The binder covers a largely hydrophobic groove between a helix and the edge of a β-sheet on an NAD-dependent protein deacylase from a flowering plant. In the starting design, a 73-residue minibinder, the first helix lies in that groove and the third strand pairs with the exposed sheet edge. None of these binders has been made or assayed, so all structures and binding effects are computed predictions.

Target sequence: MVLTGAGISTESGIPDYRSPNGAYSTGFKPITHQEFVRSIRARRRYWARSYAGWLRFVAAQPNAAHHALSSLEKAGRINFMVTQNVDRLHHRAGSDPLELHGTVYSVVCLECSNSIDRYSFQDTVKALNPKWAAAIESLGSGNPGSEKSFGMQQRPDADVEIDAKFWEEDFKIPNCQKCGGMLKPDVVFFGDNVPKDRADKAKEAARECDSFLIIGSSVMTMSAFRIVRAAYEASAPIAAVNIGETRADEFVSLKINARCGEILPRVLQMGCLSVPSMD

Starting binder sequence: MKDEEEEVFEFILKKFYRLVFLNSSSISIEEFEKALKKLPKNFSVKSSDDGLYVTVKVGGKIHEFRFSKRLRR

Predicted starting complex, target first:
């Protein structure tokens, strides 16, 4: 069984905002579920930044680590994969993991549970905010001055800074087309719970696995930690590939403190070079 | 001319592969130390209360490995 986190996707250019040394340590705070639900200002900020960063986010490609895990899965070496990631890069590499925290590729209505494809939602935001759409396109095209008129600056980490004035006053958020309700990305925010059936499925797989592998995860969320602990309590051997400490380090028999993209392709090569123990 | 650092690195990755994907026994610190005695110069080894730490430089990059003491079996 394999658990992956944000560390497998950093080599694809997707920042790990949740790590102790990630964007949180630079003053960026992730939105909580309560803030999103209770504050129109917080929702405007979220959706404005999400819209502005979307094209760069979807341009990310699966890296060698994603491909190595997909190959190991196809070879029958991985029977269950669960990811904390919401980026769908495992799917683009040919895997089908359990998405513990959901995905940014789906948008859901909090009132009627209607689900909307994120690309369709992106088009709706574009139609409501044509000047913003033009400004975002100019960031990639080198059109002089348009992004500056909206107070936009591209950060070194490829995120987009936007002056509060522009998203507080001018940015329009779509409502659900079926009921007029509030739209949220289909992700588990801080302060919200992983759906019980999803959490239970992952823990049951952990109790039944022969071995457990942690890839690019600090295991700091309680939902992830409970999965690893379930494998440990069932006496499964546990290994990890991760830069830095994890919450589950005391459960781990072998830890490789290295980048996932450096290690996993070599691990796949070891499997291919192994003499088959065939009868 | 095979690099001694690469040989230690490959030994560790083979143990990792066997542990994770072939459901073999847990790693032994004694087996690891025996392999290290064959390759004395291009890595560092540090013992602590929670296990053995090995640092290996391969391809100009530093890799750290931690092996726990026999904790569960």
């Amino acid at each position: 069984m394999v658990l992956t986190g944000a560390g497998i996707s950093t080599e694809s250019g997707i920042p790990d905002y949740r790590s102790p040394n990630g964007a949180y340590s630079t003053g960026f705070k992730p939105i909580t579920h309560q803030e999103f639900v209770r504050s129109i200002r917080a929702r405007r900020r979220y959706w404005a930044r999400s819209y502005a960063g979307w094209l760069r986010f979807v341009a990310a490609q699966p890296n060698a680590a994603h491909h190595a895990l997909s190959s190991l899965e196809k070879a029958g070496r991985i029977n269950f994969m669960v990811t904390q990631n919401v980026d769908r890069l495992h799917h683009r590499a040919g895997s089908d993991p359990l998405e513990l925290h959901g995905t940014v590729y789906s948008v859901v209505c909090l009132e009627c549970s209607n689900s909307i494809d994120r690309y369709s939602f992106q088009d709706t935001v574009k139609a409501l905010n044509p000047k913003w759409a033009a400004a975002i396109e100019s960031l990639g095209s080198g059109n002089p001055g348009s992004e500056k008129s909206f107070g936009m600056q591209q950060r070194p980490d490829a995120d987009v800074e936007i002056d509060a004035k522009f998203w507080e006053e001018d940015f329009k958020i779509p409502n659900c087309q079926k009921c007029g309700g509030m739209l949220k990305p289909d992700v588990v925010f801080f302060g919200d719970n992983v759906p019980k059936d999803r959490a239970d499925k992952a823990k049951e797989a952990a109790r039944e696995c022969d071995s457990f592998l942690i890839i690019g995860s600090s295991v700091m969320t309680m939902s992830a930690f409970r999965i690893v602990r379930a494998a440990y309590e069932a006496s499964a051997p546990i290994a990890a590939v991760n830069i830095g400490e994890t919450r589950a380090d005391e459960f781990v028999s072998l830890k490789i403190n290295a980048r996932c993209g450096e290690i996993l392709p070599r691990v796949l090569q070891m499997g291919c070079l192994s003499v088959p123990s065939m009868d | 001319m095979k690099d001694e650092e690469e040989e230690v690195f490959e030994f560790i990755l083979k143990k990792f592969y066997r542990l994770v994907f072939l459901n073999s026994s847990s790693i032994s610190i004694e087996e690891f130390e025996k392999a290290l005695k064959k390759l004395p110069k291009n890595f560092s080894v540090k013992s602590s209360d929670d296990g053995l730490y090995v640092t290996v430089k391969v391809g100009g990059k530093i890799h750290e490995f931690r092996f726990s003491k026999r904790l569960r079996r």

Every substitution is in the binder, and each variant is compared with the parent sequence, meaning the best design up to that point.

The E6R and N23V pair is predicted to hurt binding badly. In the parent, Glu6 on the first helix forms a salt bridge with the target's Arg266, and Asn23 in the following loop rests against the target's Asp210. The variant cannot be placed reliably, so its contacts are unknown. Charge repulsion at position 6 or the loss of a polar side chain at 23 could be responsible.

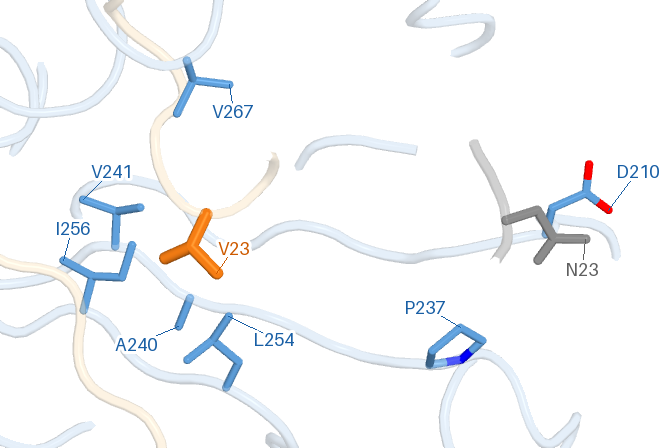
N23V, with the variant laid onto the parent's pose near target Asp210 and Pro237; the old side chain is gray, the new one orange and target residues blue. Each close-up shows one of several predicted models, with close polar atoms joined by dashes; the text counts only contacts that most of the models share.

With E6K alone, predicted binding stays level. Lys6 gives up the salt bridge to target Arg266 and finds no lasting partner. The bridge therefore looks dispensable, which casts suspicion on N23V in the previous variant, although arginine and lysine need not behave alike.

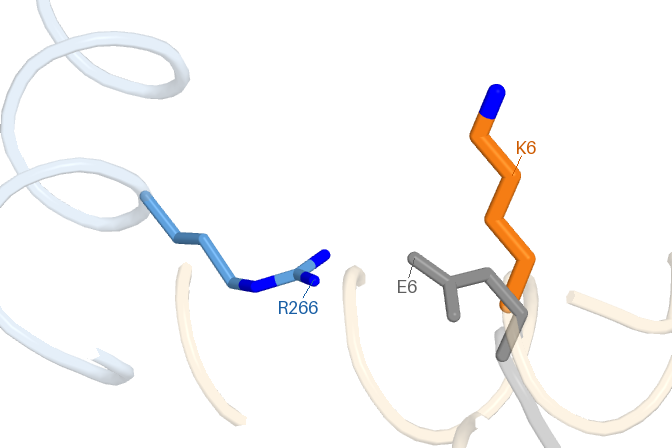
E6K beside target Arg266.

Following F65Y and F67Y, modelled affinity turns out lower. The parent's Phe65 and Phe67, both on the third strand, lie against target Ile256 and Leu254 respectively. The variant has no trustworthy pose, but hydroxyl groups may be costly in such nonpolar surroundings.

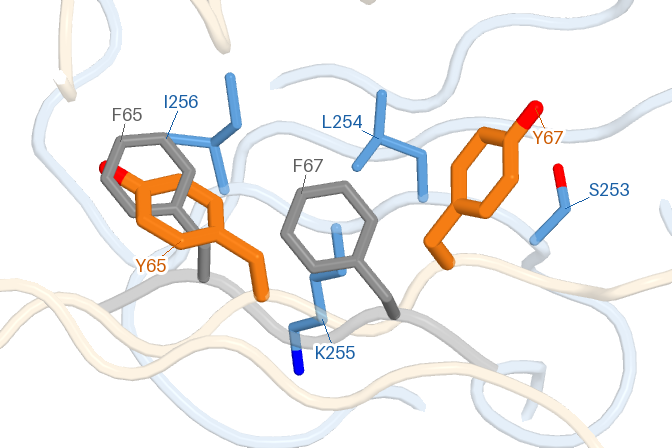
F65Y and F67Y along target residues Ser253 to Ile256.

The I29V and R72K variant does essentially nothing to predicted binding. Position 29, on the second helix, stays clear of the target. Near the binder's C-terminus, Lys72 sits more firmly against target Tyr232 than the arginine does, to no apparent benefit.

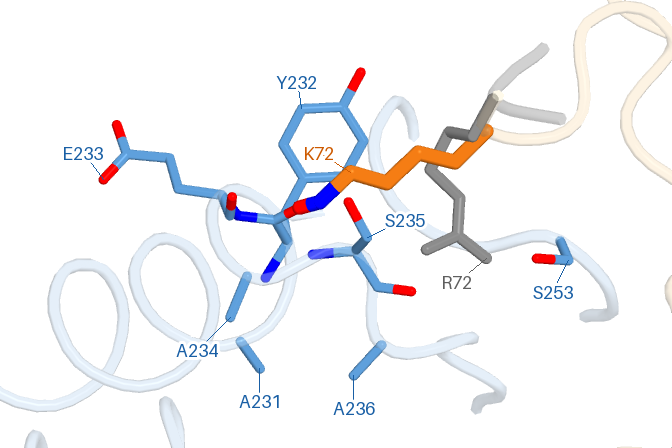
R72K near target Tyr232 and its neighbours.

Once H63F is introduced, the modelled interaction strengthens, and this becomes the parent sequence. His63 on the third strand only grazes the target, whereas Phe63 settles against its Ala258, Glu262 and Ile263. The slightly larger, nonpolar ring probably fills this spot better and is cheaper to remove from water.

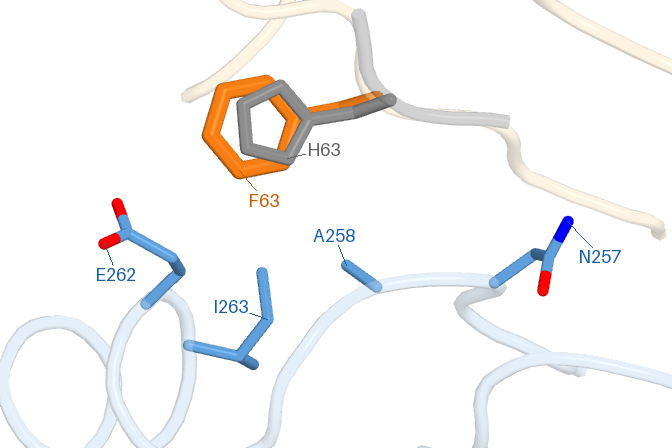
H63F among target Asn257, Ala258, Glu262 and Ile263.

With L13W and E64D, predicted affinity decreases sharply. Leu13 on the first helix touches target Ile263, Arg266 and Met270, while Trp13 keeps Met270 and shifts toward Ile256 and Val267. Nearby, the binder's Phe16, Tyr17 and Phe21 each lose a contact, though the latter two find new ones. Asp64 retains the backbone hydrogen bond to target Asn257. Crowding by the indole seems the likelier cause, but neither substitution is tried alone.

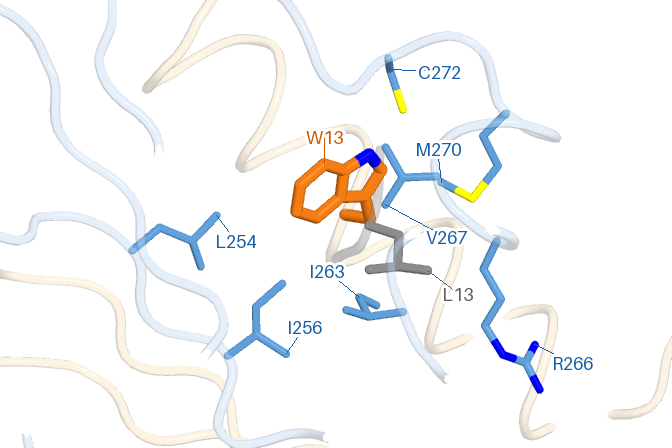
L13W among target Ile256, Ile263, Arg266, Val267 and Met270.

The F9A change is computed to be neutral for binding. Phe9 on the first helix leans on target Ile263 and Arg266, and alanine is too short to reach them. Those contacts seem to add little, or perhaps alanine's preference for helices offsets their loss.

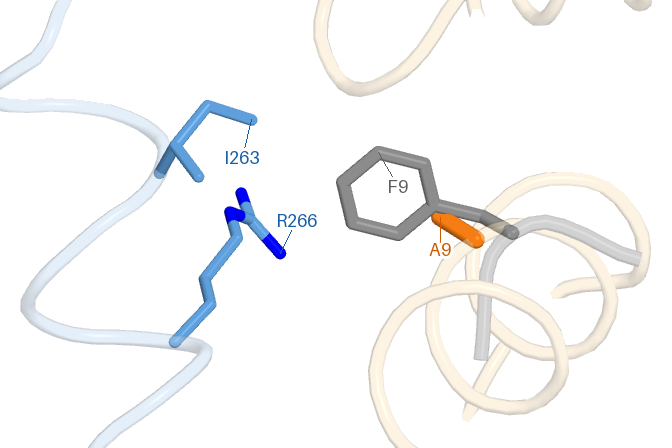
F9A opposite target Ile263 and Arg266.

Given L13M and F43I, predicted binding rises, and both enter the parent sequence. Met13 keeps target Ile263 and Met270 and exchanges Arg266 for Ile256, while the binder's Glu6 salt bridge lapses. A flexible, unbranched chain may fit the groove better than leucine or tryptophan. Loop position 43 makes no lasting target contact with either residue, although an effect through the binder's fold remains possible.

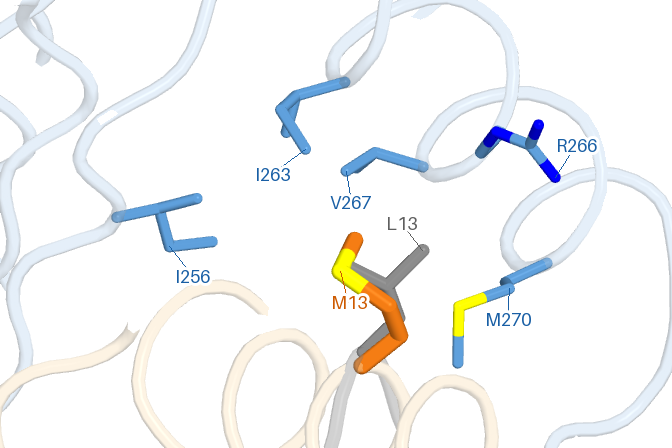
L13M with target Ile256, Ile263, Arg266, Val267 and Met270.

After F21L, modelled affinity turns out much lower. Phe21, at the end of the first helix, reaches target Leu72, Arg77 and Val267. Leucine falls short of Val267, and the binder's Tyr17 loses that residue too. A new hydrogen bond from binder Arg70 to the backbone of target Glu250 does not compensate. This pocket appears to need the ring's size and shape as well as its hydrophobicity.

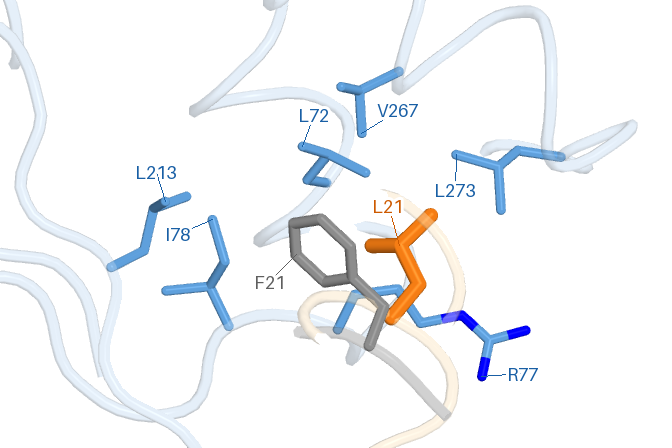
F21L in the pocket around target Leu72, Arg77, Ile78 and Val267.

Combining R18N with K38Q does little to predicted binding. Arg18 on the first helix touches target Met278 and Asn18 does not, while position 38 on the second helix stays out of contact. The Met278 contact is probably incidental.

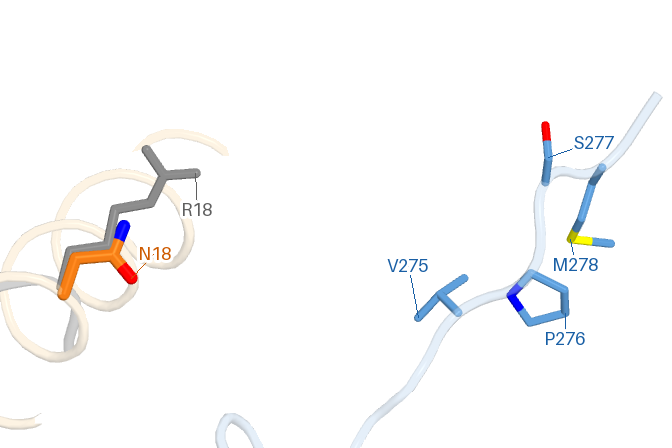
R18N near target residues Val275 to Met278.

When L22K and L71I are introduced, the modelled interaction persists about unaltered. Both positions are in loops. Leu22 skims target Arg77 and Val275, and Lys22 skims Val275 and Asp279. Ile71 has a looser hold on target Ser253 than leucine has. These peripheral contacts seem forgiving.

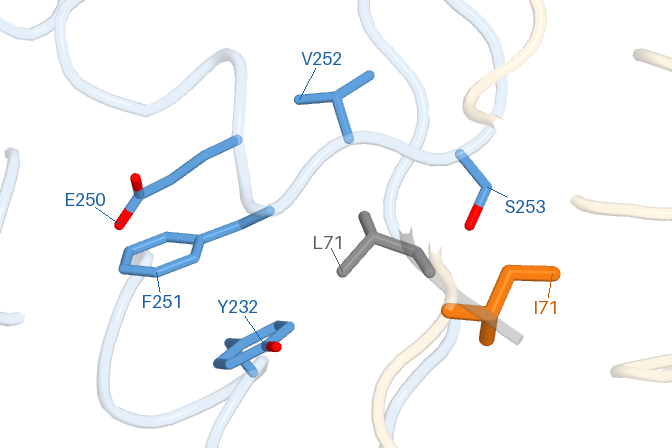
L71I near target Val252 and Ser253.

Predicted affinity following L22M and F63Y decreases greatly. Met22, like leucine, only brushes target Arg77. Tyr63 keeps target Ala258 and Ile263 but loses Glu262, and the binder's Met13 comes away from Ile263. Since position 22 accepts lysine, the tyrosine is the stronger suspect. Its hydroxyl may not fit a site that also prefers phenylalanine to histidine.

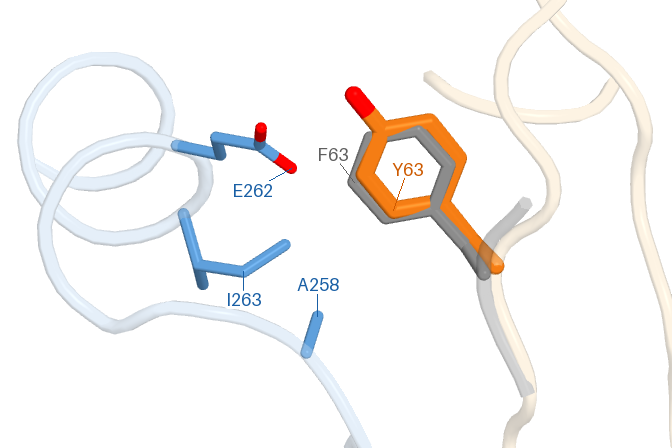
F63Y beside target Ala258, Glu262 and Ile263.

The K14E and K15F pair is predicted to help binding, and both are carried forward. On the first helix, Glu14 touches target Met270 just as the lysine does. Lys15 has no stable partner, but Phe15 reaches target Leu254, which the binder's Phe65 now contacts too. Better burial of that leucine is a plausible explanation, though the charge changes could also matter.

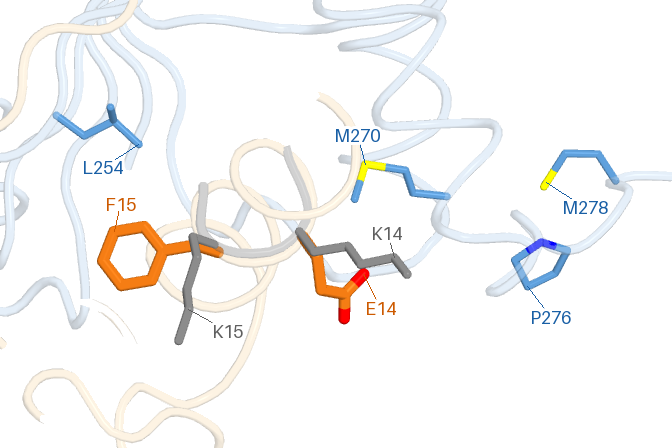
K14E and K15F near target Leu254 and Met270.

With F9I, computed binding drops steeply. Ile9 still touches target Arg266, but farther along the helix Phe15 loses target Leu254, and Phe16 loses target Leu213 and Ala239. Because alanine is tolerated here in an earlier parent, the missing ring is an unlikely explanation. The β-branched isoleucine may instead strain or shift the helix.

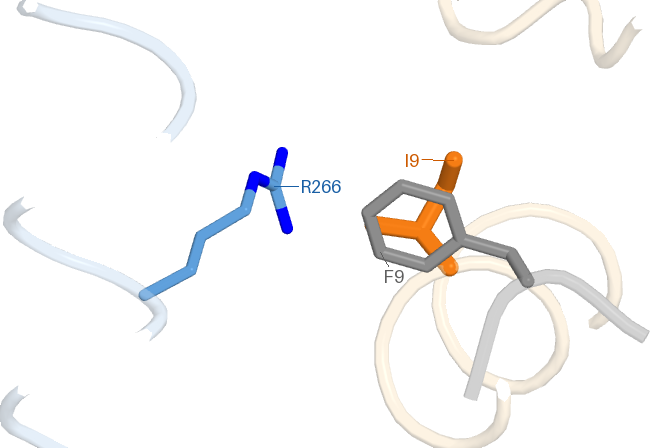
F9I against target Arg266.

Following S68D and L71I, predicted affinity turns out lower. Asp68, just past the third strand, preserves serine's backbone hydrogen bond and contact with target Ser253, while Ile71 lets go of that residue. The binder's Phe15 and Phe16 also lose hydrophobic contacts, despite gains elsewhere. L71I appears in an earlier neutral variant, so the aspartate is more suspect, but its own contacts do not show why.

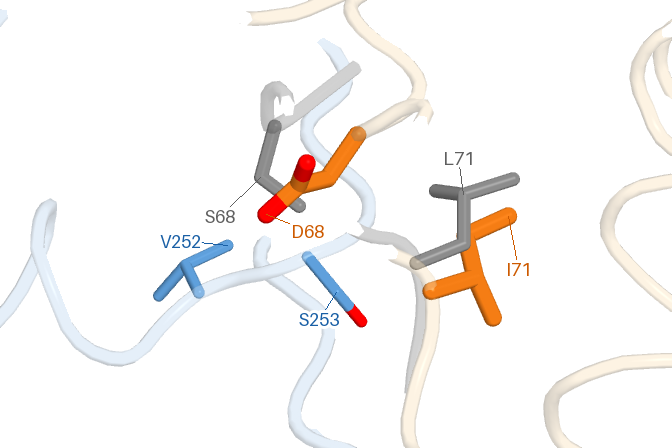
S68D and L71I by target Val252 and Ser253.

The L22V and F67L variant leaves modelled binding essentially where it is. Val22 remains in glancing contact with target Arg77. Leu67 gives up the phenylalanine's contact with target Leu254 and just brushes Ser253, and binder Phe65 loses Leu254 as well. Position 67 apparently can do without an aromatic ring in this parent.

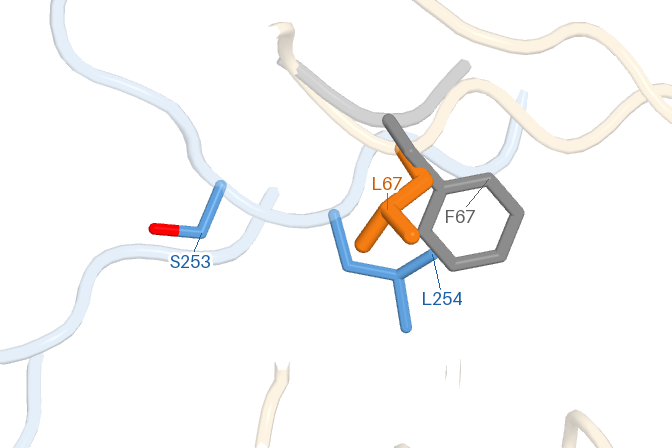
F67L near target Ser253 and Leu254.

Once R18N and K34E are introduced, the predicted interaction holds steady. Neither position, on the first and second helices respectively, engages the target before or after. Binder Phe15 loses target Leu254 without evident cost, a reason not to credit that contact alone for the earlier gain.

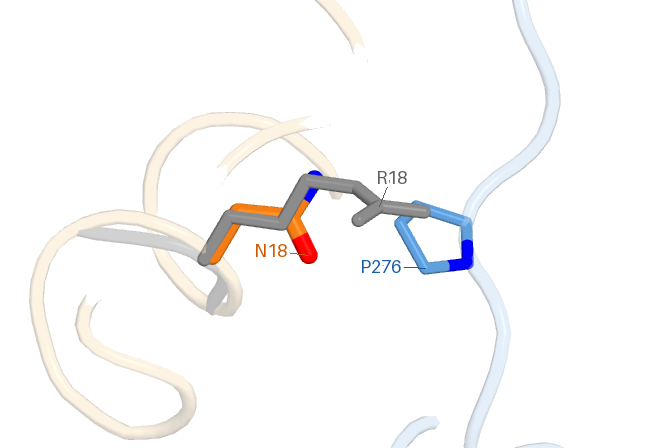
R18N near target Pro276.

The best design overall carries L13M, K14E, K15F, F43I and H63F. It is predicted to bind far better than the starting design, and its interface is modelled with confidence.

Final binder sequence: MKDEEEEVFEFIMEFFYRLVFLNSSSISIEEFEKALKKLPKNISVKSSDDGLYVTVKVGGKIFEFRFSKRLRR

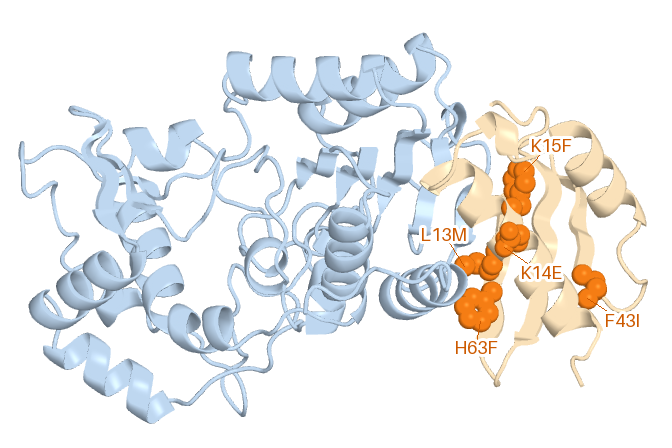
The final complex, with the target pale blue, the binder pale orange and the side chains that differ from the start as orange spheres.

For this target, the predictions favor a helix that fills the groove with well-fitted hydrophobic side chains. The clearest need is phenylalanine at binder position 21, in the pocket formed by target Leu72, Arg77, Ile78, Leu213 and Val267. Binder Phe16 spans the groove floor, including target Leu213, Val241, Leu254 and Ile256, with Tyr17, Leu19 and Val20 alongside, though none of these four binder positions is varied. Flexible methionine at 13 and the Glu14 and Phe15 pair belong to the favored combinations.

On the strand, the predictions favor phenylalanine at 63, against target Ala258, Glu262 and Ile263, and nonpolar side chains at 65 and 67. The favored design also keeps backbone hydrogen bonds from binder Glu64, Arg66 and Ser68 to target Asn257, Lys255 and Ser253, and a salt bridge from binder Lys61 to target Glu262. Binder positions 18, 22, 29, 34, 38 and 72 look comparatively permissive.

The clearest things to avoid, by these predictions, are leucine at 21 and isoleucine at 9. Tryptophan at 13, valine at 23, tyrosine at 63, 65 or 67, and aspartate at 68 also look risky, although each is seen only alongside another substitution.